Nanobody variants against the KH-like domain of Der

The nanobody covered a mostly helical surface on the KH-like domain of the GTPase Der from Hyphomonas neptunium. This patch, with its adjoining loops, mixed aromatic side chains, histidines and acidic residues.

Target sequence: ARAKTGDLNRWLRHTVEHHPPPSVQGKRIKPRYMAQMKARPPTFVLIASRGDQMPEGYKRYLVNGIREAFDMHGVPIRLFVRQGK

Starting nanobody: QLQLVESGGGLVQAGGSMRLSCAASGTSRIAVMGWHRQAPGKQRELVAKINTFSIRYDDSVKGRFTISRDNTKNTVYLQMNSLKVEDTAVYYCAARTGKNYTRVYWGQGTQVTVSS

The predicted pose of the binder on its target:
């Protein structure tokens, strides 16, 4: 399964607006954009400021959201978070 | 908190049509809404679901049922055409919020009975 990049980033912006990552050491983690790198298994890369500090719980939250938004049930989903500006 | 209130349902002859509605109320943003059904002695199964990016139907209802959503009223509809006796079930509205995708909120269900 493959999600269109535009849809993926529209979903990401809406999701973060309503449920942002928790702050770590008083500093915000800011998701910037997401891309799907592979379709089998669906594999995503998220670029975020301070992304190396993103809690595992929030990563799972995003994976669950991708599964629901893009109908990717019954398959493993991989999400990698990279630090960016 | 999210509450789901179904309306519609009842008795209809085979070949007929029926429209179900489900209104969501509460403070939570809704990520996905849909309908499931449960016939006597069977497990609850997905009928249709809708979100911003996709609509999914169970194969048994494709072409006969149409799900739609009015985002201004947080309401989902199920238009059921060409009804068959096999469609007889309790129909449940379901929703997931954007706060916790693993939790499903359920309505109390509405009986749909299709007679031959």
């Amino acid at each position: 399964a493959r999600a269109k990049t535009g849809d993926l980033n529209r979903w990401l912006r809406h999701t973060v607006e309503h449920h942002p990552p928790p702050s770590v050491q008083g500093k915000r983690i800011k998701p910037r954009y997401m891309a799907q790198m592979k379709a089998r298994p669906p594999t995503f890369v998220l670029i975020a400021s301070r992304g190396d500090q993103m809690p595992e719980g929030y990563k799972r939250y995003l994976v669950n959201g991708i599964r629901e938004a893009f109908d990717m049930h019954g398959v493993p989903i991989r999400l990698f978070v990279r630090q960016g500006k | 908190q999210l509450q789901l209130v179904e309306s519609g349902g009842g008795l209809v002859q085979a070949g007929g049509s029926m429209r179900l509605s489900c209104a969501a109320s509460g403070t939570s943003r809704i990520a996905v809404m849909g309908w499931h059904r449960q016939a006597p002695g069977k497990q609850r199964e997905l009928v249709a679901k809708i979100n911003t990016f996709s609509i999914r139907y169970d194969d048994s209802v494709k072409g006969r049922f149409t799900i739609s959503r009015d985002n201004t009223k947080n309401t989902v509809y199920l238009q059921m055409n060409s009804l068959k006796v096999e469609d007889t079930a309790v129909y449940y509205c379901a929703a997931r919020t954007g706060k916790n995708y693993t939790r499903v909120y359920w309505g109390q269900g509405t009986q749909v009975t299709v007679s031959s």

Numbering is sequential along each chain and follows no antibody scheme. All structures and effects on binding were computed, and none was measured. Each round edited the incumbent, meaning the best design so far, and was judged against it.

Round 1 made Y101->R in CDR3, where the tyrosine lay against target Y61, N64, G65 and E68. Following this edit, the complex showed greatly impaired predicted binding, and the starting design stayed the incumbent. The variant could not be placed reliably on the target. A flexible, charged chain was probably a poor substitute for a flat ring resting on a helix.

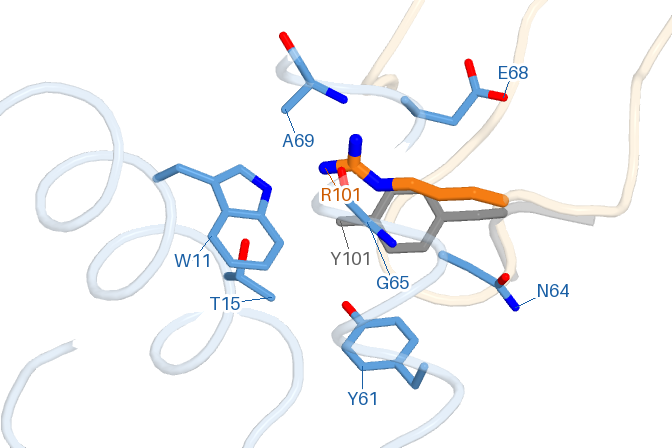
Y101->R overlaid on the incumbent's pose near target Y61, N64, G65 and E68, with the old side chain gray, the new one orange and target residues blue. Dashes in these pictures mark polar contacts in a single prediction; a bond that most other predictions lack is treated as absent in the text.

Round 2 combined R29->S/K99->L. In CDR1, R29 hydrogen-bonded to target H14 and leaned on H14 and H18, while K99 in CDR3 only grazed target H19 and Y61. Predicted binding after the pair was reduced, and it was dropped. No dependable structure emerged. Serine may have been too short to reach the histidines, but neither edit was tested alone.

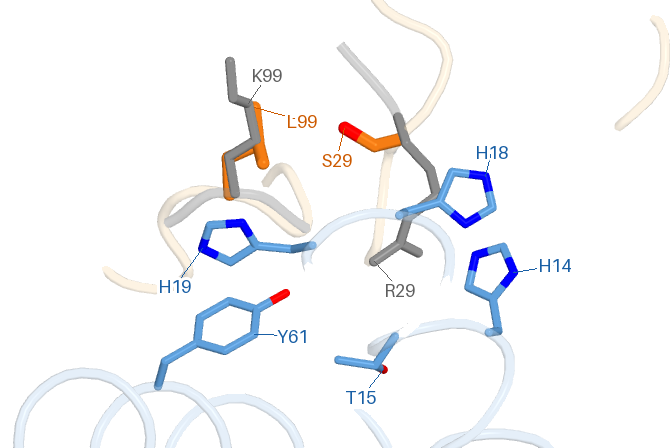
R29->S/K99->L with target H14, H18, H19 and Y61.

Round 3 tried V32->L/K49->L. V32 in CDR1 brushed target E68, and K49 in CDR2 formed a salt bridge with E68 and a hydrogen bond to target H73. This variant was predicted to bind far worse and was discarded. Its position was uncertain. Losing a positive charge beside E68 was a plausible cause, as was crowding at position 32.

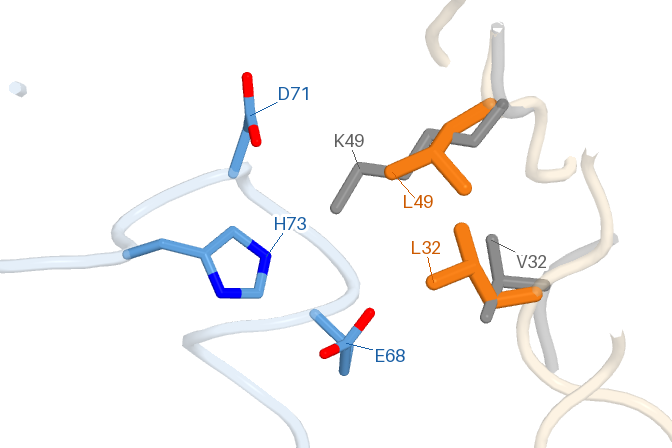
V32->L/K49->L overlaid on the incumbent's pose, with target E68, D71 and H73.

Round 4 made F53->N in CDR2, replacing a ring nestled against target D7, W11, A69 and F70. Predicted binding moved sharply downward, so F53 stayed. No clear binding mode was found. A small polar amide presumably could not cover this largely hydrophobic patch.

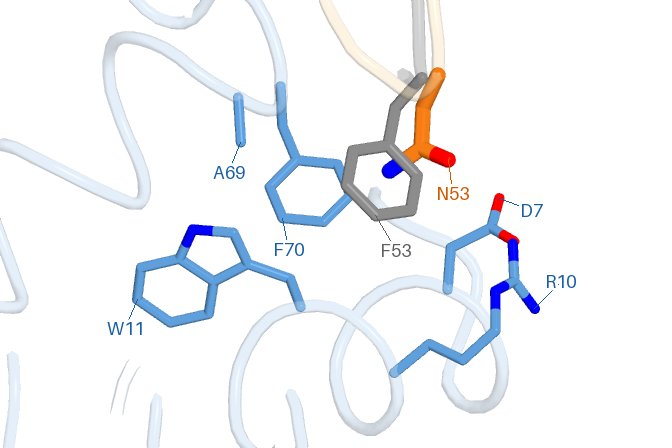
F53->N overlaid on the incumbent's pose, with target D7, W11, A69 and F70.

Round 5 turned to R29->Q, at the arginine that touched target H14 and H18. The edit made little difference to predicted binding and was not kept. Glutamine preserved the hydrogen bond and packing with H14 but let go of H18, suggesting that a neutral polar group could serve here.

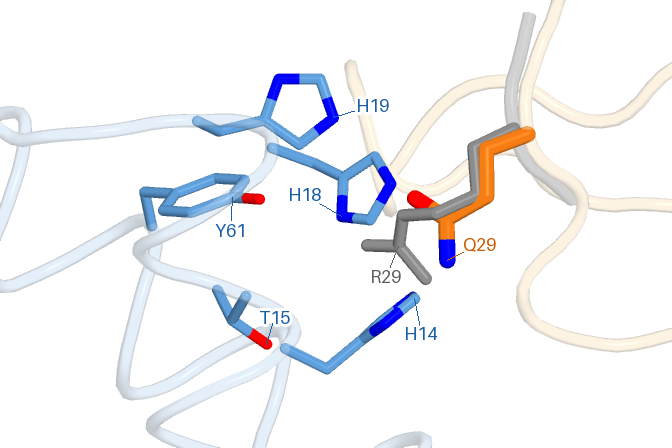
R29->Q with target H14, T15 and H18.

Round 6 made R56->Q in CDR2, where the arginine rested on target D71 and formed a salt bridge with it. Following the edit, modelled binding was impaired, and the incumbent held. The new contacts could not be established, but a neutral amide cannot form a salt bridge, which may explain the loss.

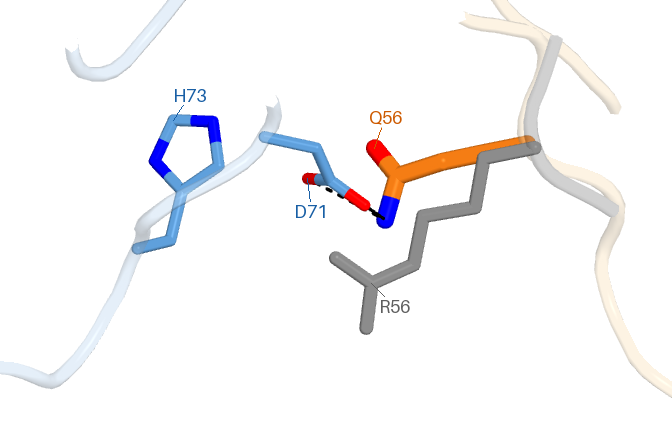
R56->Q with target D71 and H73.

Round 7 tried Y101->G, removing the side chain that lay along target Y61, N64, G65 and E68. Computed binding after the edit was greatly reduced, and the tyrosine stayed. The variant had no trustworthy placement. Glycine probably left that stretch of helix bare and may also have loosened CDR3.

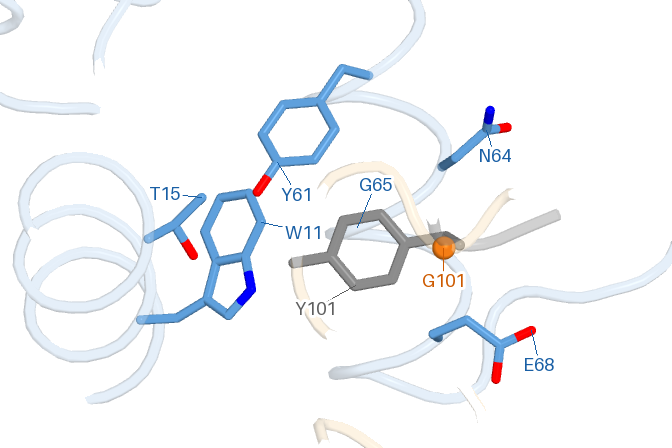
Y101->G overlaid on the incumbent's pose, with target Y61, N64, G65 and E68.

Round 8 paired N51->K/K99->N. N51 in CDR2 hydrogen-bonded to the backbone of target E68 and touched A69, whereas K99 skimmed target H19 and Y61. For this variant, the predicted interface was much weaker, and both edits were dropped. Its geometry was unresolved. A long lysine may not have fitted so near the target backbone, although K99->N could have contributed.

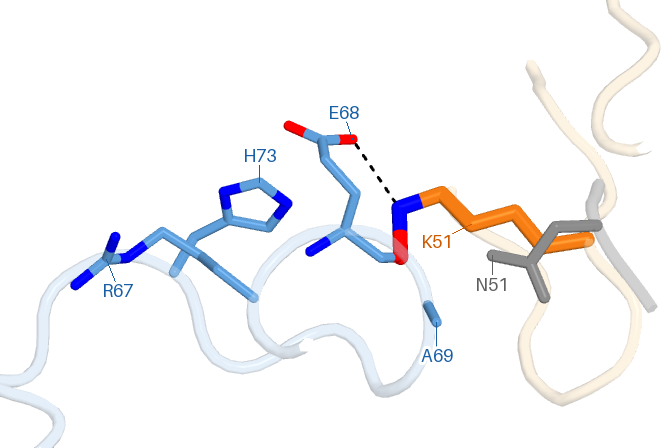
N51->K with target R67, E68, A69 and H73.

Round 9 made F53->I, at the ring that met target D7, W11, A69 and F70. The predicted effect on binding was steeply downward, and F53 was retained. No reliable complex was obtained. Taken with the asparagine result, this suggested that the patch needed the breadth of an aromatic ring as well as its hydrophobicity.

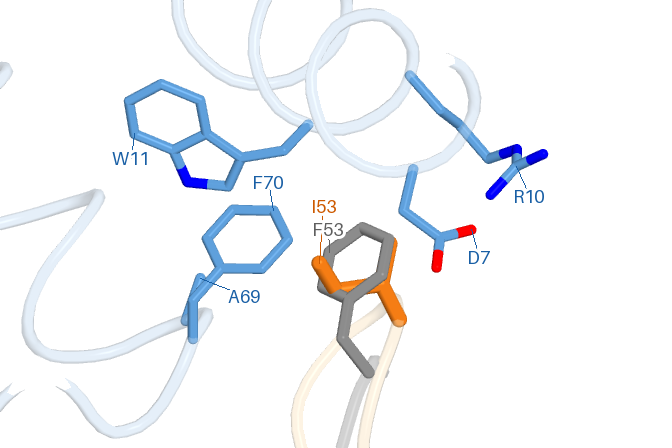
F53->I with target D7, W11, A69 and F70.

Round 10 concerned R96->T in CDR3, where the arginine formed a salt bridge with target E68. The edit left expected binding about the same and was not adopted. Threonine made no lasting contact with the target. The bridge seemed dispensable, perhaps because binder K49 already paired with E68.

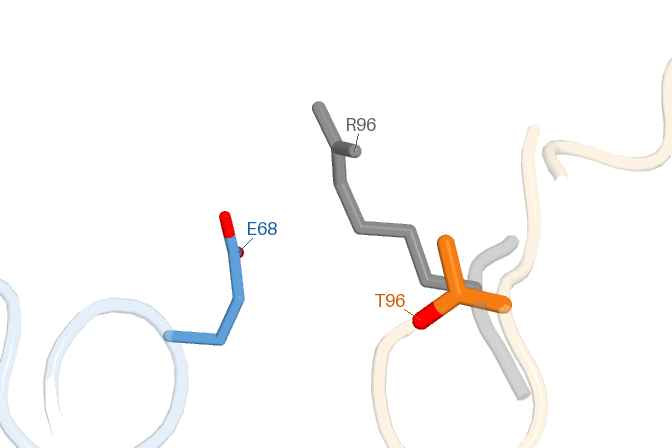
R96->T with target E68.

Round 11 made Y101->N, at the tyrosine covering target Y61, N64, G65 and E68. Following the edit, the complex showed severely impaired predicted binding, and the incumbent stood. No convincing arrangement was found. Arginine, glycine and asparagine had now fared alike, pointing to the broad ring as the feature that mattered.

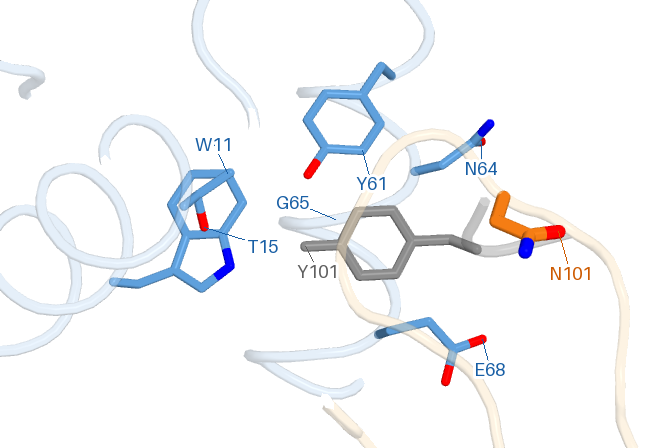
Y101->N overlaid on the incumbent's pose, with target Y61, N64, G65 and E68.

Round 12 tried R56->H, at the arginine paired with target D71. Predicted binding after the edit was much reduced, and it was set aside. The histidine's contacts could not be assigned. Being shorter and mostly uncharged, it was probably, like glutamine, a poorer partner for the aspartate.

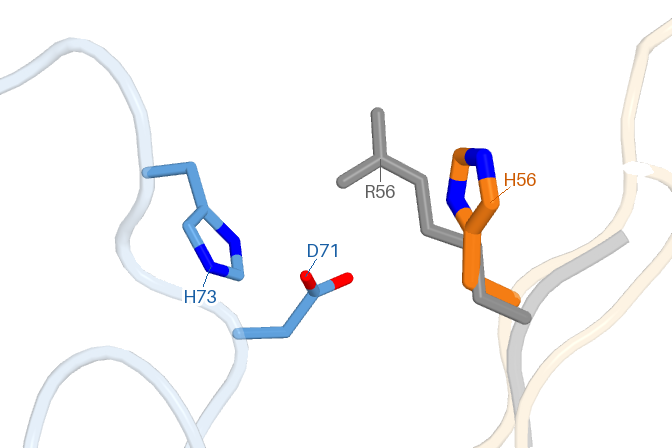
R56->H with target D71 and H73.

Round 13 made T52->D, at a CDR2 residue with no persistent target contact. The variant was predicted to bind better and became the incumbent. Aspartate made no persistent contact either, so the contacts did not explain the gain. An effect on loop shape was one possibility.

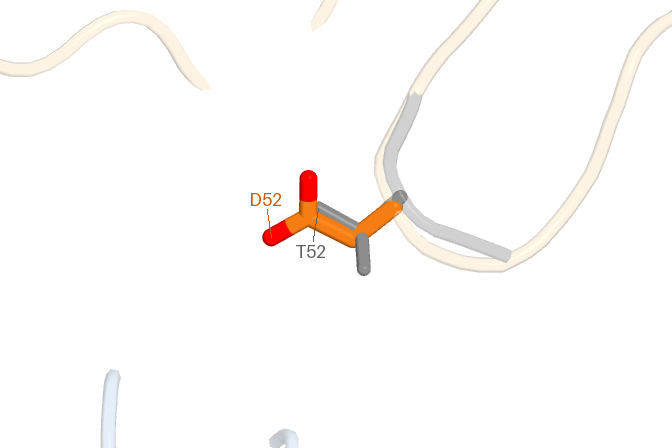
T52->D, with no target residue near enough to draw.

Round 14 applied R56->H to the incumbent carrying D52, in which R56 still lay against target D71 and formed the salt bridge. Predicted binding went down, and arginine stayed. This time histidine could be placed, touching D71 and hydrogen-bonding to it. Binder R29 gained a hydrogen bond to target H18 but lost its packing against H14, and binder F53 came away from target D7 and F70. A hydrogen bond apparently could not make up for the lost charge pair and the looser fit.

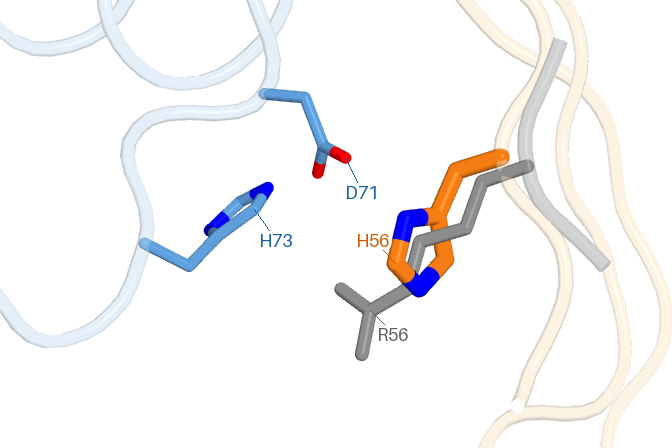
R56->H with target D71 and H73.

Round 15 brought G98->V in CDR3, where the glycine backbone hydrogen-bonded to target Y61. The edit helped predicted binding and joined D52 in the incumbent. Valine kept the same backbone bond, and no new contact accounted for the gain. It may have steadied the loop, since valine allows fewer backbone conformations than glycine.

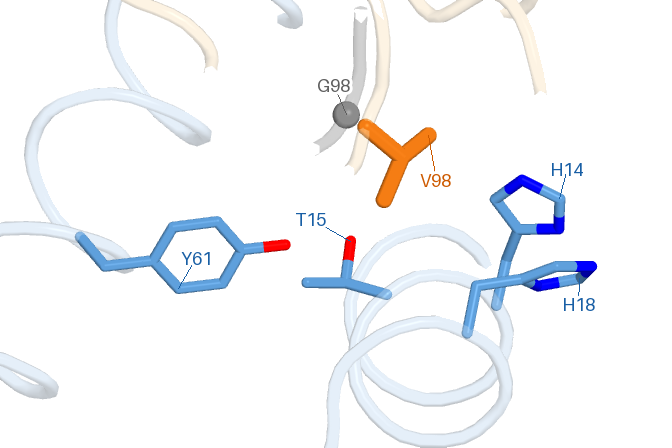
G98->V with target H14, T15, H18 and Y61.

Round 16 combined R29->N/V32->S. In the incumbent, R29 rested on target H14 and H18, and V32 on target E68. Following these edits, the complex showed improved predicted binding, and both were carried forward. N29 touched H18 and hydrogen-bonded to it, while S32 hydrogen-bonded to E68. Binder Y101 also gained contact with target W11 and T15, and binder T102 with target N64. A hydroxyl plausibly suited the E68 carboxylate better than valine had, but the credit could not be divided between the edits.

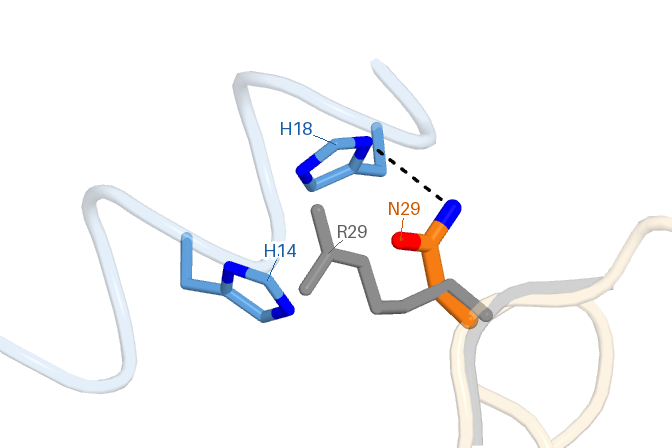
R29->N with target H14 and H18.

Round 17 made N51->T. The asparagine then hydrogen-bonded to the backbone of target E68 and A69 and sat against A69. Computed binding after the edit was improved, and the variant became the incumbent. Threonine kept the packing and backbone bond at A69 and gave up the bond to E68. Binder S54 gained a hydrogen bond to the A69 backbone and contact with target F70, while binder Y101 and T102 lost target W11 and N64, respectively. The compact threonine may have let CDR2 settle closer.

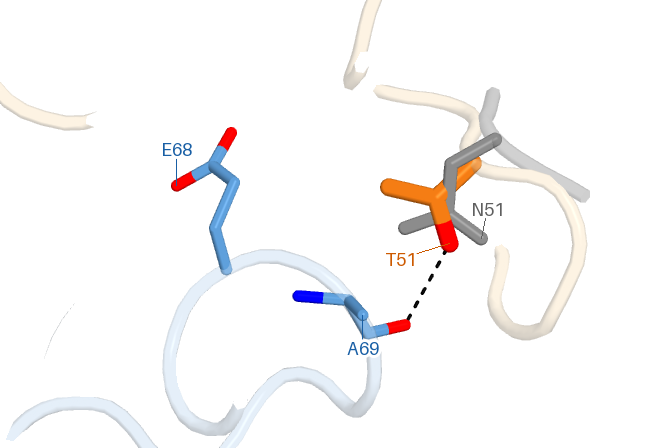
N51->T with target E68 and A69.

Round 18 paired S32->I/R56->K. S32 touched and hydrogen-bonded to target E68, and R56 lay against target D71 in a salt bridge. This variant was expected to bind far worse and was dropped. Lysine preserved the contacts with D71, whereas isoleucine touched E68 without a hydrogen bond. Binder R96 lost its packing against E68, and binder F53 gained contact with target R10. A bulky nonpolar group beside the carboxylate was a likely cause, though a cost from lysine could not be excluded.

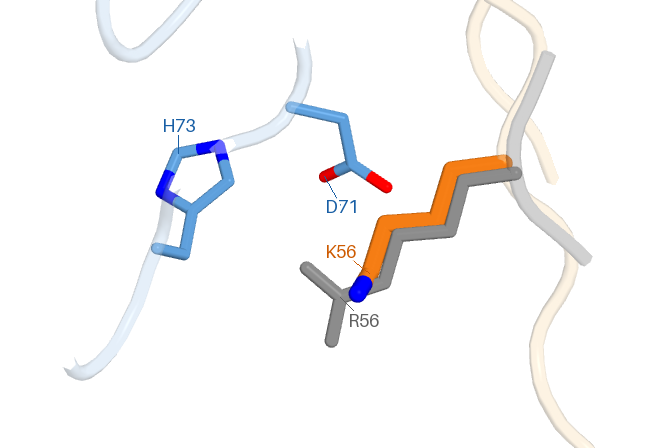
R56->K with target D71 and H73.

Round 19 tried R96->L, at an arginine that both leaned on target E68 and formed a salt bridge with it. Predicted binding moved in neither direction to any real extent, and the incumbent stayed. Leucine kept the packing without the charge pair. As with threonine, the implication was that this bridge added little.

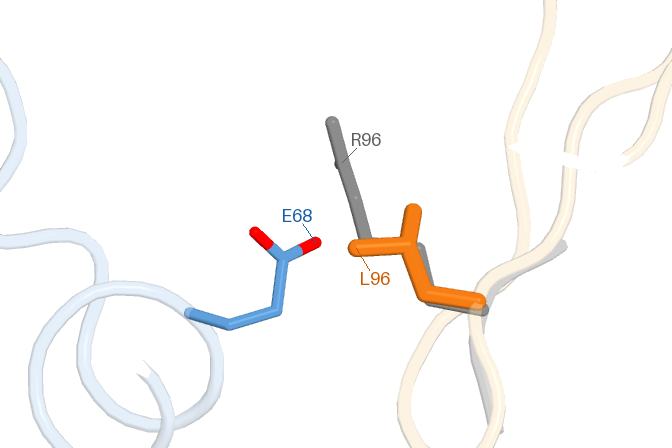
R96->L with target E68.

The best design overall was the incumbent from round 17, carrying R29->N/V32->S/N51->T/T52->D/G98->V. It was predicted to bind far better than the start, and its interface was modelled with confidence.

Final nanobody: QLQLVESGGGLVQAGGSMRLSCAASGTSNIASMGWHRQAPGKQRELVAKITDFSIRYDDSVKGRFTISRDNTKNTVYLQMNSLKVEDTAVYYCAARTVKNYTRVYWGQGTQVTVSS

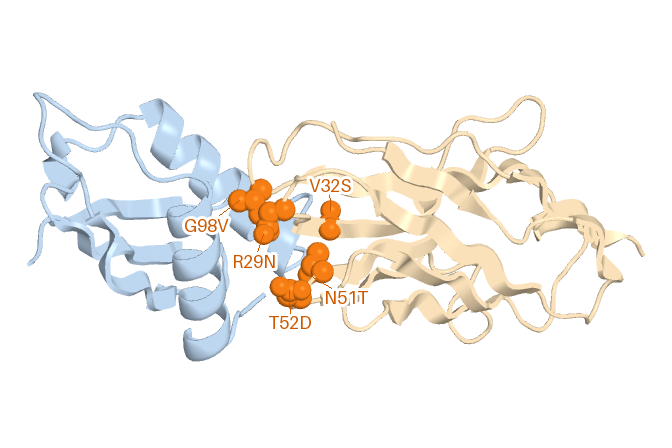
The whole final complex, with the target pale blue, the binder pale orange and side chains that differ from the start as orange spheres.

The predictions favored a binder anchored by aromatic rings, with F53 on the target patch around W11, A69 and F70, and Y101 along target Y61, N64 and G65. Facing the acidic residues, they favored a long positive side chain, R56, at target D71. Target E68 was best served by K49 and a small hydrogen-bond donor, S32, although those positions were only edited in pairs. Binder position 96 tolerated losing its charge.

Around this core, the predictions favored a compact threonine at binder position 51 against the target backbone, aspartate at 52, and valine at 98, which in the final complex touched target T15 and kept its backbone bond to Y61. A neutral amide at binder position 29 was enough for the target's histidines. They weighed against replacing either ring with a nonaromatic residue or removing the charge at 56. Less certainly, because the evidence came from paired edits, they also disfavored bulky nonpolar residues beside target E68 and a long charged side chain at binder position 51.